# Recognition of a YkgJ family protein by a nanobody

The surface covered by this nanobody comprised a helical face, an adjoining loop and helical turn, and neighbouring strands. It belonged to a YkgJ family cysteine cluster protein from Nitrosopumilaceae. All structures and outcomes described here were computed rather than measured, and real binding may differ.

Target sequence: MLMFENLCGNCNHKNCCTDSAVPLVFSNDLQKIMKTEPVPEKYIQTKKINGKNIDTLKKKDNSIECVFWNAETSGCSIYESRPIDCRLYPFDIMYLNNSYHWIVYSCNENSDWKWSEKYLEFFESDEGFRELMKNIDIFTAHTKMILPEESKKTPFIILRKINWNDGDVL

Starting nanobody: QVQLVESGGGLVQPRGSLRLSCAASGFTSSINLVSWYRQAPGKEREMVSTIFFSIDYTNYSDSVKGRFTISRDNAKNTVYLHMNSLKPEDTAVYYCNAMTLSGFPWGQGTQVTVSS

Structure prediction before any mutation:
Amino acid sequence: MLMFENLCGNCNHKNCCTDSAVPLVFSNDLQKIMKTEPVPEKYIQTKKINGKNIDTLKKKDNSIECVFWNAETSGCSIYESRPIDCRLYPFDIMYLNNSYHWIVYSCNENSDWKWSEKYLEFFESDEGFRELMKNIDIFTAHTKMILPEESKKTPFIILRKINWNDGDVL
Amino acid sequence: QVQLVESGGGLVQPRGSLRLSCAASGFTSSINLVSWYRQAPGKEREMVSTIFFSIDYTNYSDSVKGRFTISRDNAKNTVYLHMNSLKPEDTAVYYCNAMTLSGFPWGQGTQVTVSS
Repeated sequence: MLMFENLCGNCNHKNCCTDSAVPLVFSNDLQKIMKTEPVPEKYIQTKKINGKNIDTLKKKDNSIECVFWNAETSGCSIYESRPIDCRLYPFDIMYLNNSYHWIVYSCNENSDWKWSEKYLEFFESDEGFRELMKNIDIFTAHTKMILPEESKKTPFIILRKINWNDGDVL
Repeated sequence: QVQLVESGGGLVQPRGSLRLSCAASGFTSSINLVSWYRQAPGKEREMVSTIFFSIDYTNYSDSVKGRFTISRDNAKNTVYLHMNSLKPEDTAVYYCNAMTLSGFPWGQGTQVTVSS
């Protein structure tokens, strides 16, 4: 049994594949996607976030569906090569109290979330995470709340500070 | 705005070699990657090889892997496609394309013909 299957309890939620939000695509993400989808012009767009240009996945024409959403299977056609933004879900990063924190999108406050630590450590050791941290201000700007009680869209739980040393970036 | 100009195409015998050049000009610091594509008569344009500028990674289609090498000369803002062991099936117009902050500009193409 996968522990992940029981994370959210009975919470309802949307994902980025069928939502107005679009996932960010870093160069490490793109090289993995291009192994099976070699023409980035078909699925990459550039958006301005916090005054900087950054690449994201496209939506289908006149749709809220991600270009890689397959309605017949109810799944992502590039699931194994998903951008780190998609792979983190239901975890995310928020700037709070002068530091970056791991959060989880969940209404299950009865869990102590200790099991999540292995996932967070895995993400922190991933090569794609280094590129994410170099762009952390852009990454956190598009959806993040400074204070948890100010969120009116999606409930989340603060897990811990990110274990990241600025000197380890390179 | 980035402009791309291909050169180096021509007629070559089977098992021969050729080097294509893609010279970039304009706002070249905005380039994240450059790809070579090719289009044979009556066929769709297909990706051949890609080189990333931001990470150390190159990619090749299965049909050219082991025979073609993509490389970059940063000082000249030029990307090369070194084509070895050429086959008649490699006959096509070769285009370079860049992924930039403002879009995906294309070169005008260079013809490669491998005699049968």

Residues are numbered sequentially along each chain, not by an antibody convention. Each mutant was made from, and compared with, the best design so far, called the baseline.

## CDR2 and the target helix

The Y57A change removed a CDR2 ring that had rested against target Gln31. The mutant was predicted to bind more avidly than the starting design and became the baseline. Ala57 still touched Gln31, and binder Asn59 gained packing and hydrogen bonds there, although contacts with target Val39 and Ile44 were lost. The smaller side chain probably let CDR2 settle differently against the helix.

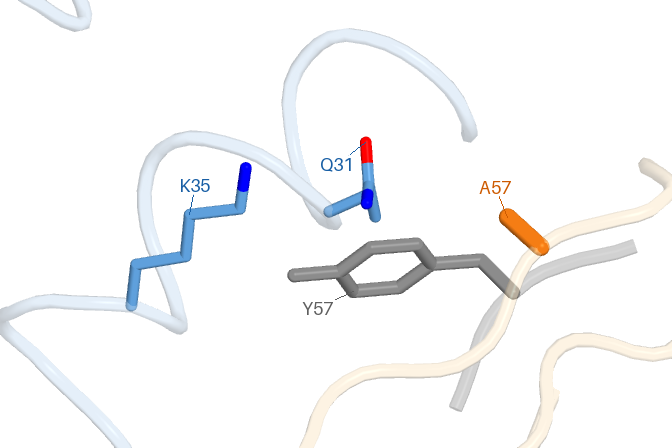
Y57A beside target Gln31 and Lys35, with the old side chain in gray, the new one in orange and target residues in blue. The close-ups each come from a single predicted structure, whose polar contacts are dashed; some don't hold up in repeat predictions, and the text doesn't count them.

I55S replaced an isoleucine lying against target Ser27 and Asn28. There was reason to expect weaker binding, so Ile55 stayed. The serine hydrogen-bonded to target Gln31, but binder Ala57 and Asn59 lost contacts with that residue. The new bond apparently did not repay the lost packing.

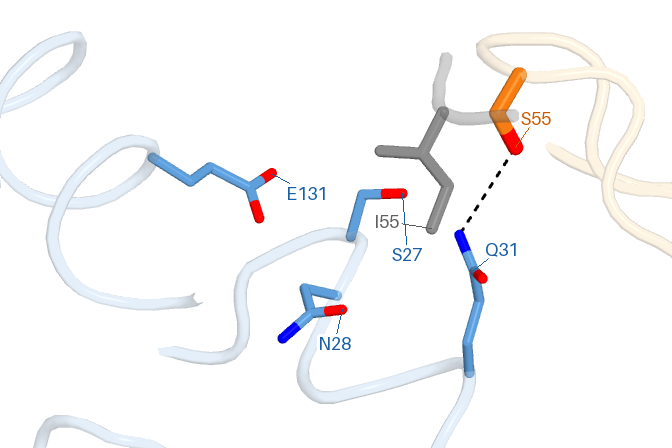
I55S with target Ser27, Asn28, Gln31 and Glu131.

S54F exchanged a serine, hydrogen-bonded to target Ser27, for an aromatic residue. The predicted outcome was a gain of affinity, and the change was carried forward. Phe54 gave up the hydrogen bond and only grazed Ser27, so the contacts did not explain the gain.

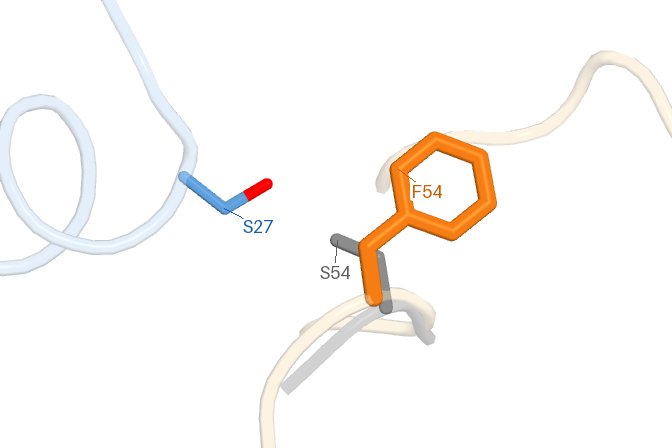
S54F beside target Ser27.

F54Y added a hydroxyl to the ring that skirted target Ser27. The mutant was expected to bind about as well as the baseline, which kept Phe54. Tyr54 made the same marginal contact, suggesting that the hydroxyl found nothing useful to do.

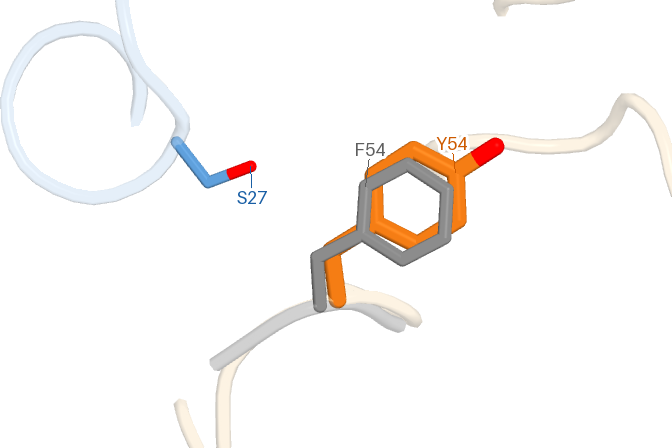
F54Y beside target Ser27.

## Around the helix methionine

L33R put a charge in place of a CDR1 leucine that packed against target Leu30 and Met34. Binding was expected to be far weaker, and the change was discarded. The mutant could not be placed on the target with confidence. A long, charged side chain was probably hard to accommodate beside two nonpolar ones.

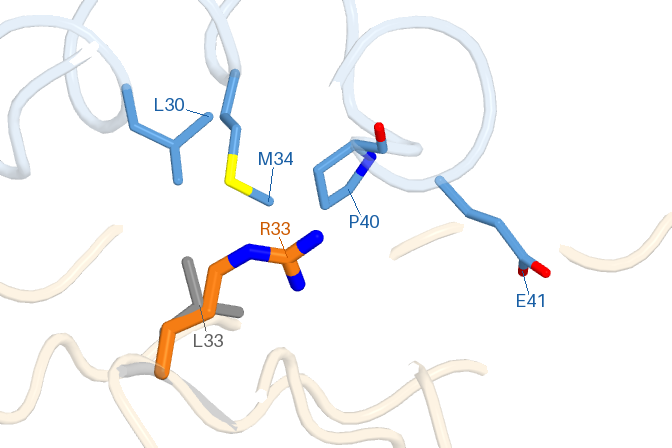
L33R laid onto the earlier design's pose, with target Leu30, Met34, Pro40 and Glu41.

N59L/L101A altered two loops. In CDR2, Asn59 had hydrogen-bonded to target Gln31 and packed against it and Lys35; in CDR3, Leu101 had touched target Asn53. A gain of affinity was predicted, and both changes entered the baseline. Leu59 lay against target Met34 and Lys35, while Ala101 still reached Asn53. Leucine may have suited the methionine and the hydrocarbon stem of the lysine, but neither change was tested alone.

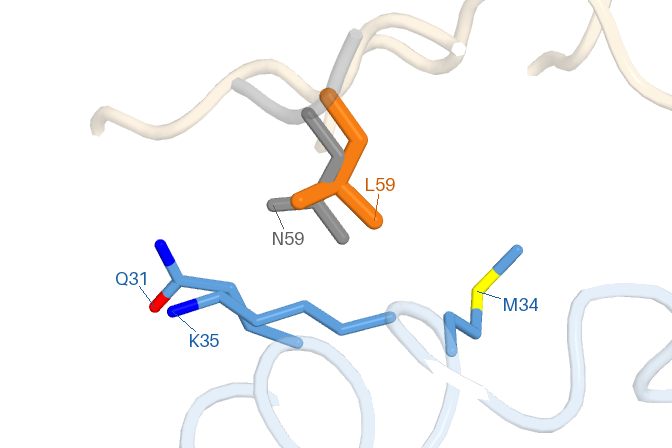
N59L with target Gln31, Met34 and Lys35.

## CDR3 and the surface beyond the helix

F104M replaced a CDR3 ring seated against target Pro40, Glu41 and Ile44. The mutant was predicted to bind far less avidly than the baseline and was set aside. Methionine touched the same residues, so no lost partner accounted for the result. A flat, rigid ring may have filled the site better than a flexible chain.

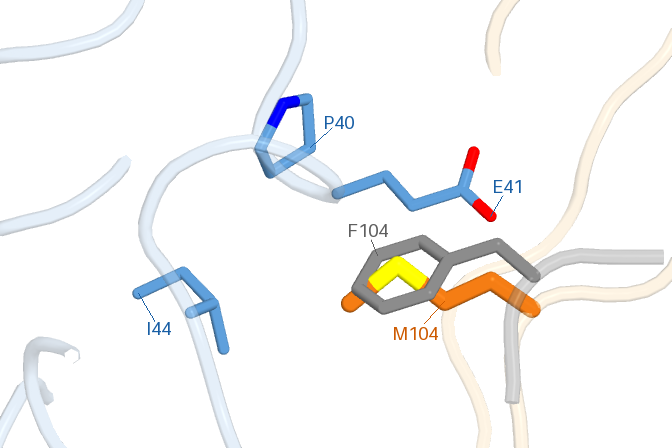
F104M with target Pro40, Glu41 and Ile44.

F54L/F104L substituted leucine for both the ring near target Ser27 and the ring on target Pro40, Glu41 and Ile44. There was reason to expect much weaker binding, and neither change was kept. No reliable binding geometry emerged. Given the F104M result, removal of Phe104 was a plausible cause, although F54L could have contributed.

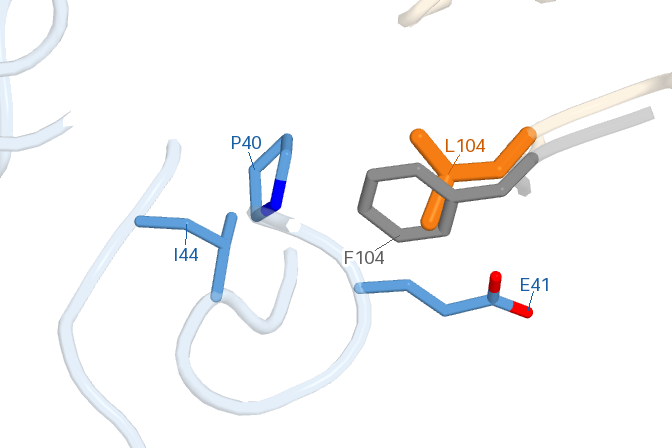
F104L with target Pro40, Glu41 and Ile44.

M99F/F104L combined the same change at binder position 104 with replacement of Met99, which had contacted target Leu30 and Asp55. The prediction was a large loss of affinity, and the baseline stood. Again the complex could not be modelled confidently. A ring at position 99 apparently could not stand in for Phe104, and may have added crowding of its own.

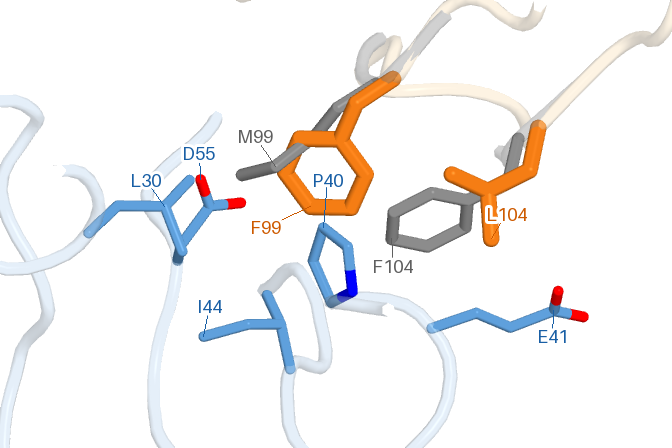
M99F/F104L with target Leu30, Pro40, Glu41, Ile44 and Asp55.

## CDR1 and CDR2 along the helical face

A57F placed a ring where a methyl group had touched target Gln31. The mutant was expected to bind less avidly, so Ala57 remained. Phe57 reached target Gln31 and Lys35, but the binder lost hydrogen bonds to target Ser27 and the Pro38 backbone, along with packing on Asn28. Since tyrosine had also fared worse than alanine here, bulk probably disturbed the seating of the nanobody.

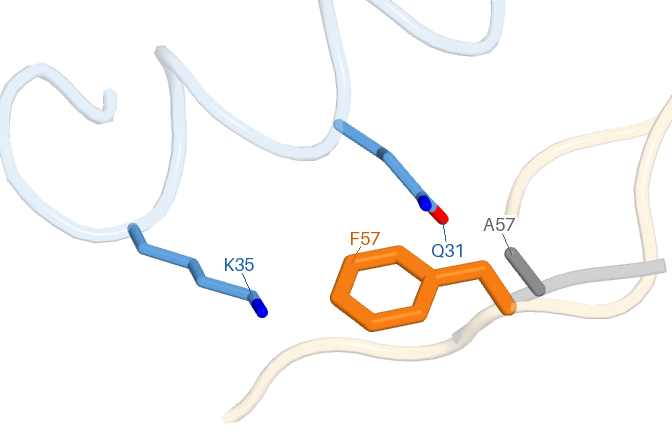
A57F with target Gln31 and Lys35.

N32F/L59I changed a CDR1 asparagine that hydrogen-bonded to target Ser27 and the leucine on target Met34 and Lys35. Far weaker binding was expected, and the pair was dropped. Phe32 merely brushed target Asp55, Ile59 shifted to target Gln31, and binder Phe52 left target Met34 while gaining Ser27. Both the missing hydrogen bond and the poorer cover of Met34 could have mattered.

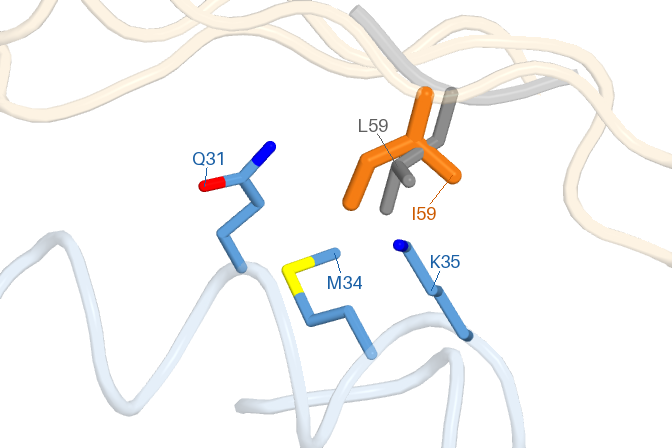
L59I with target Gln31, Met34 and Lys35.

L33R/L59K replaced Leu33, by then only lightly touching target Leu30 and Met34, and Leu59, which rested on target Met34 and Lys35. The predicted outcome was a large loss of affinity, leaving the baseline unchanged. No dependable arrangement of the complex was found. L33R had already been damaging alone, so any repulsion between the new lysine and target Lys35 remained conjecture.

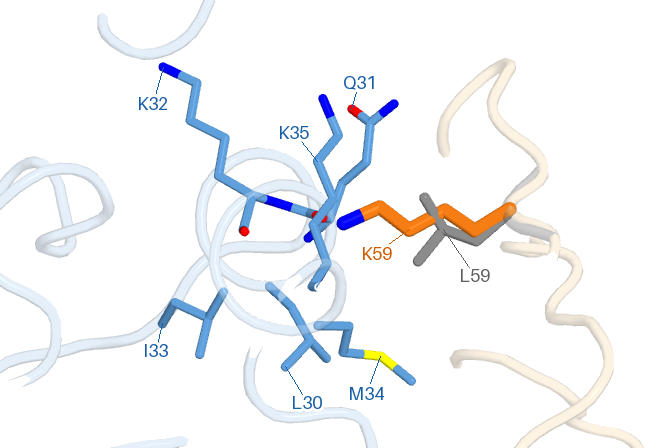
L59K laid onto the earlier design's pose, with target Leu30 through Lys35.

N32L swapped the amide bonded to target Ser27 for a nonpolar group of similar size. The mutant was predicted to bind far less avidly and was not retained. Leu32 lacked the hydrogen bond and scarcely reached target Asp55. This single change suggested that the position needed a polar interaction with the target.

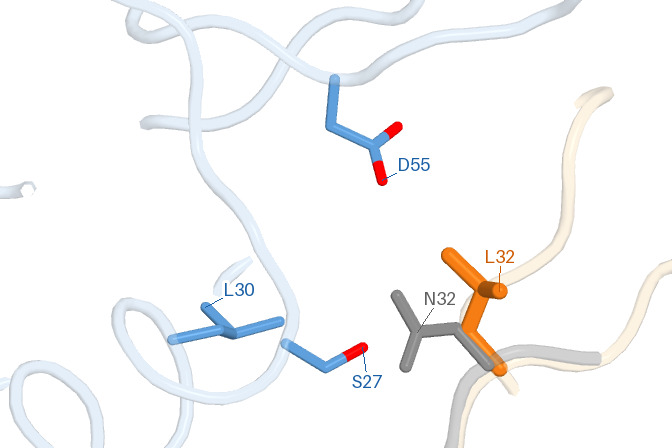
N32L with target Ser27, Leu30 and Asp55.

I55M/L59I reshaped two nonpolar side chains, the first on target Ser27 and Asn28, the second on target Met34 and Lys35. There was reason to expect much weaker binding, and both changes were rejected. Met55 touched Ser27 and Gln31 of the target, Ile59 kept only Met34, and binder Asn32 lost its hydrogen bond. Shape seemed to matter as well as hydrophobicity, though the two effects could not be separated.

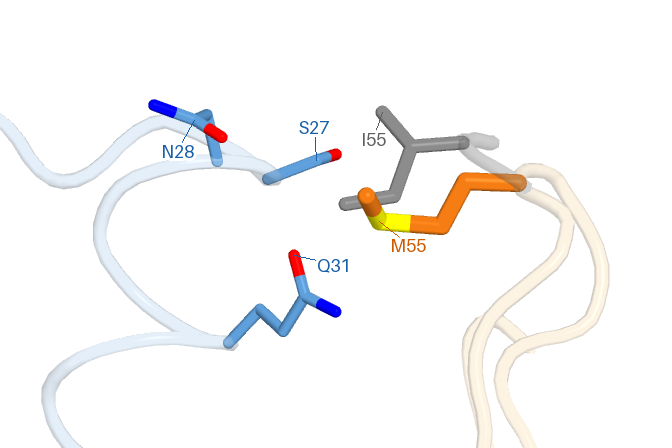
I55M with target Ser27, Asn28 and Gln31.

N32R/A101Y lengthened the asparagine bonded to target Ser27 and the alanine against target Asn53. Essentially no change in affinity was predicted, and the baseline was kept. Arg32 formed a salt bridge with target Asp55, while Tyr101 packed against target Thr46 and Asn53. The salt bridge, the added packing or both may have offset the lost hydrogen bond.

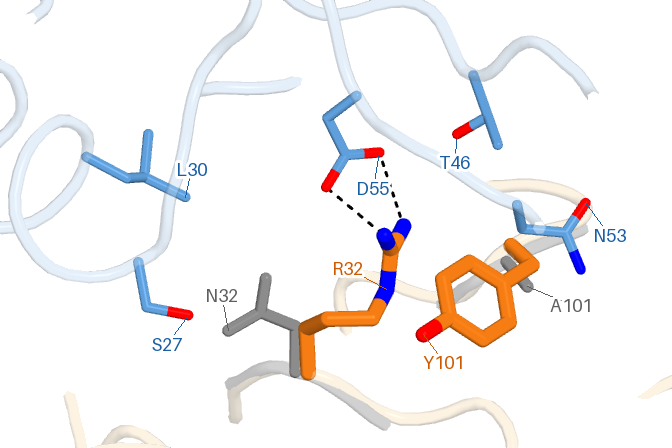
N32R/A101Y with target Ser27, Leu30, Thr46, Asn53 and Asp55.

## The interface as a whole

The best design carried S54F/Y57A/N59L/L101A. It was predicted to bind far better than the starting nanobody, and its interface was modelled with moderate confidence.

Final nanobody: QVQLVESGGGLVQPRGSLRLSCAASGFTSSINLVSWYRQAPGKEREMVSTIFFFIDATLYSDSVKGRFTISRDNAKNTVYLHMNSLKPEDTAVYYCNAMTASGFPWGQGTQVTVSS

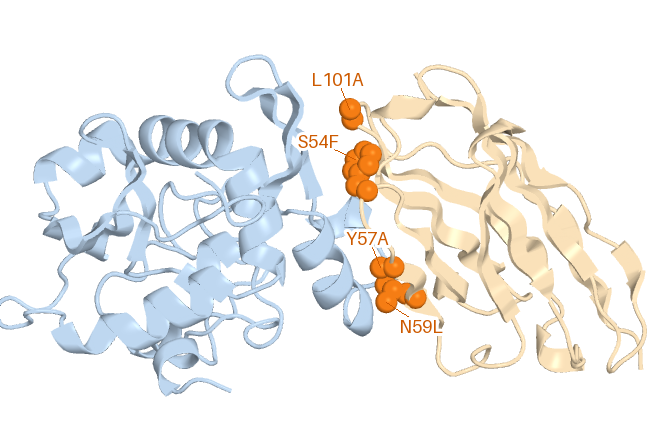
The final complex, with the target in pale blue, the binder in pale orange and side chains that differ from the start as orange spheres.

The predictions favored nonpolar cover of target Leu30 and Met34, supplied by binder Thr50, Phe52, Leu59 and Met99, together with a phenylalanine at binder position 104 against target Pro40, Glu41 and Ile44. Framework Tyr37 and Met47 held the intervening target loop but were never varied. Binder position 32 was best served by a polar side chain: asparagine bonded to target Ser27, or arginine paired with target Asp55, the latter tested only alongside Tyr101.

In CDR2, the predictions favored an aromatic residue at 54, isoleucine at 55 and a small side chain at 57, while Leu59 was favored jointly with Ala101 of CDR3. They argued against arginine at binder position 33, nonpolar residues at 32, a ring at 57 and loss of the ring at 104. Across the mutants, adding a contact was less dependable than preserving the fit of those already present.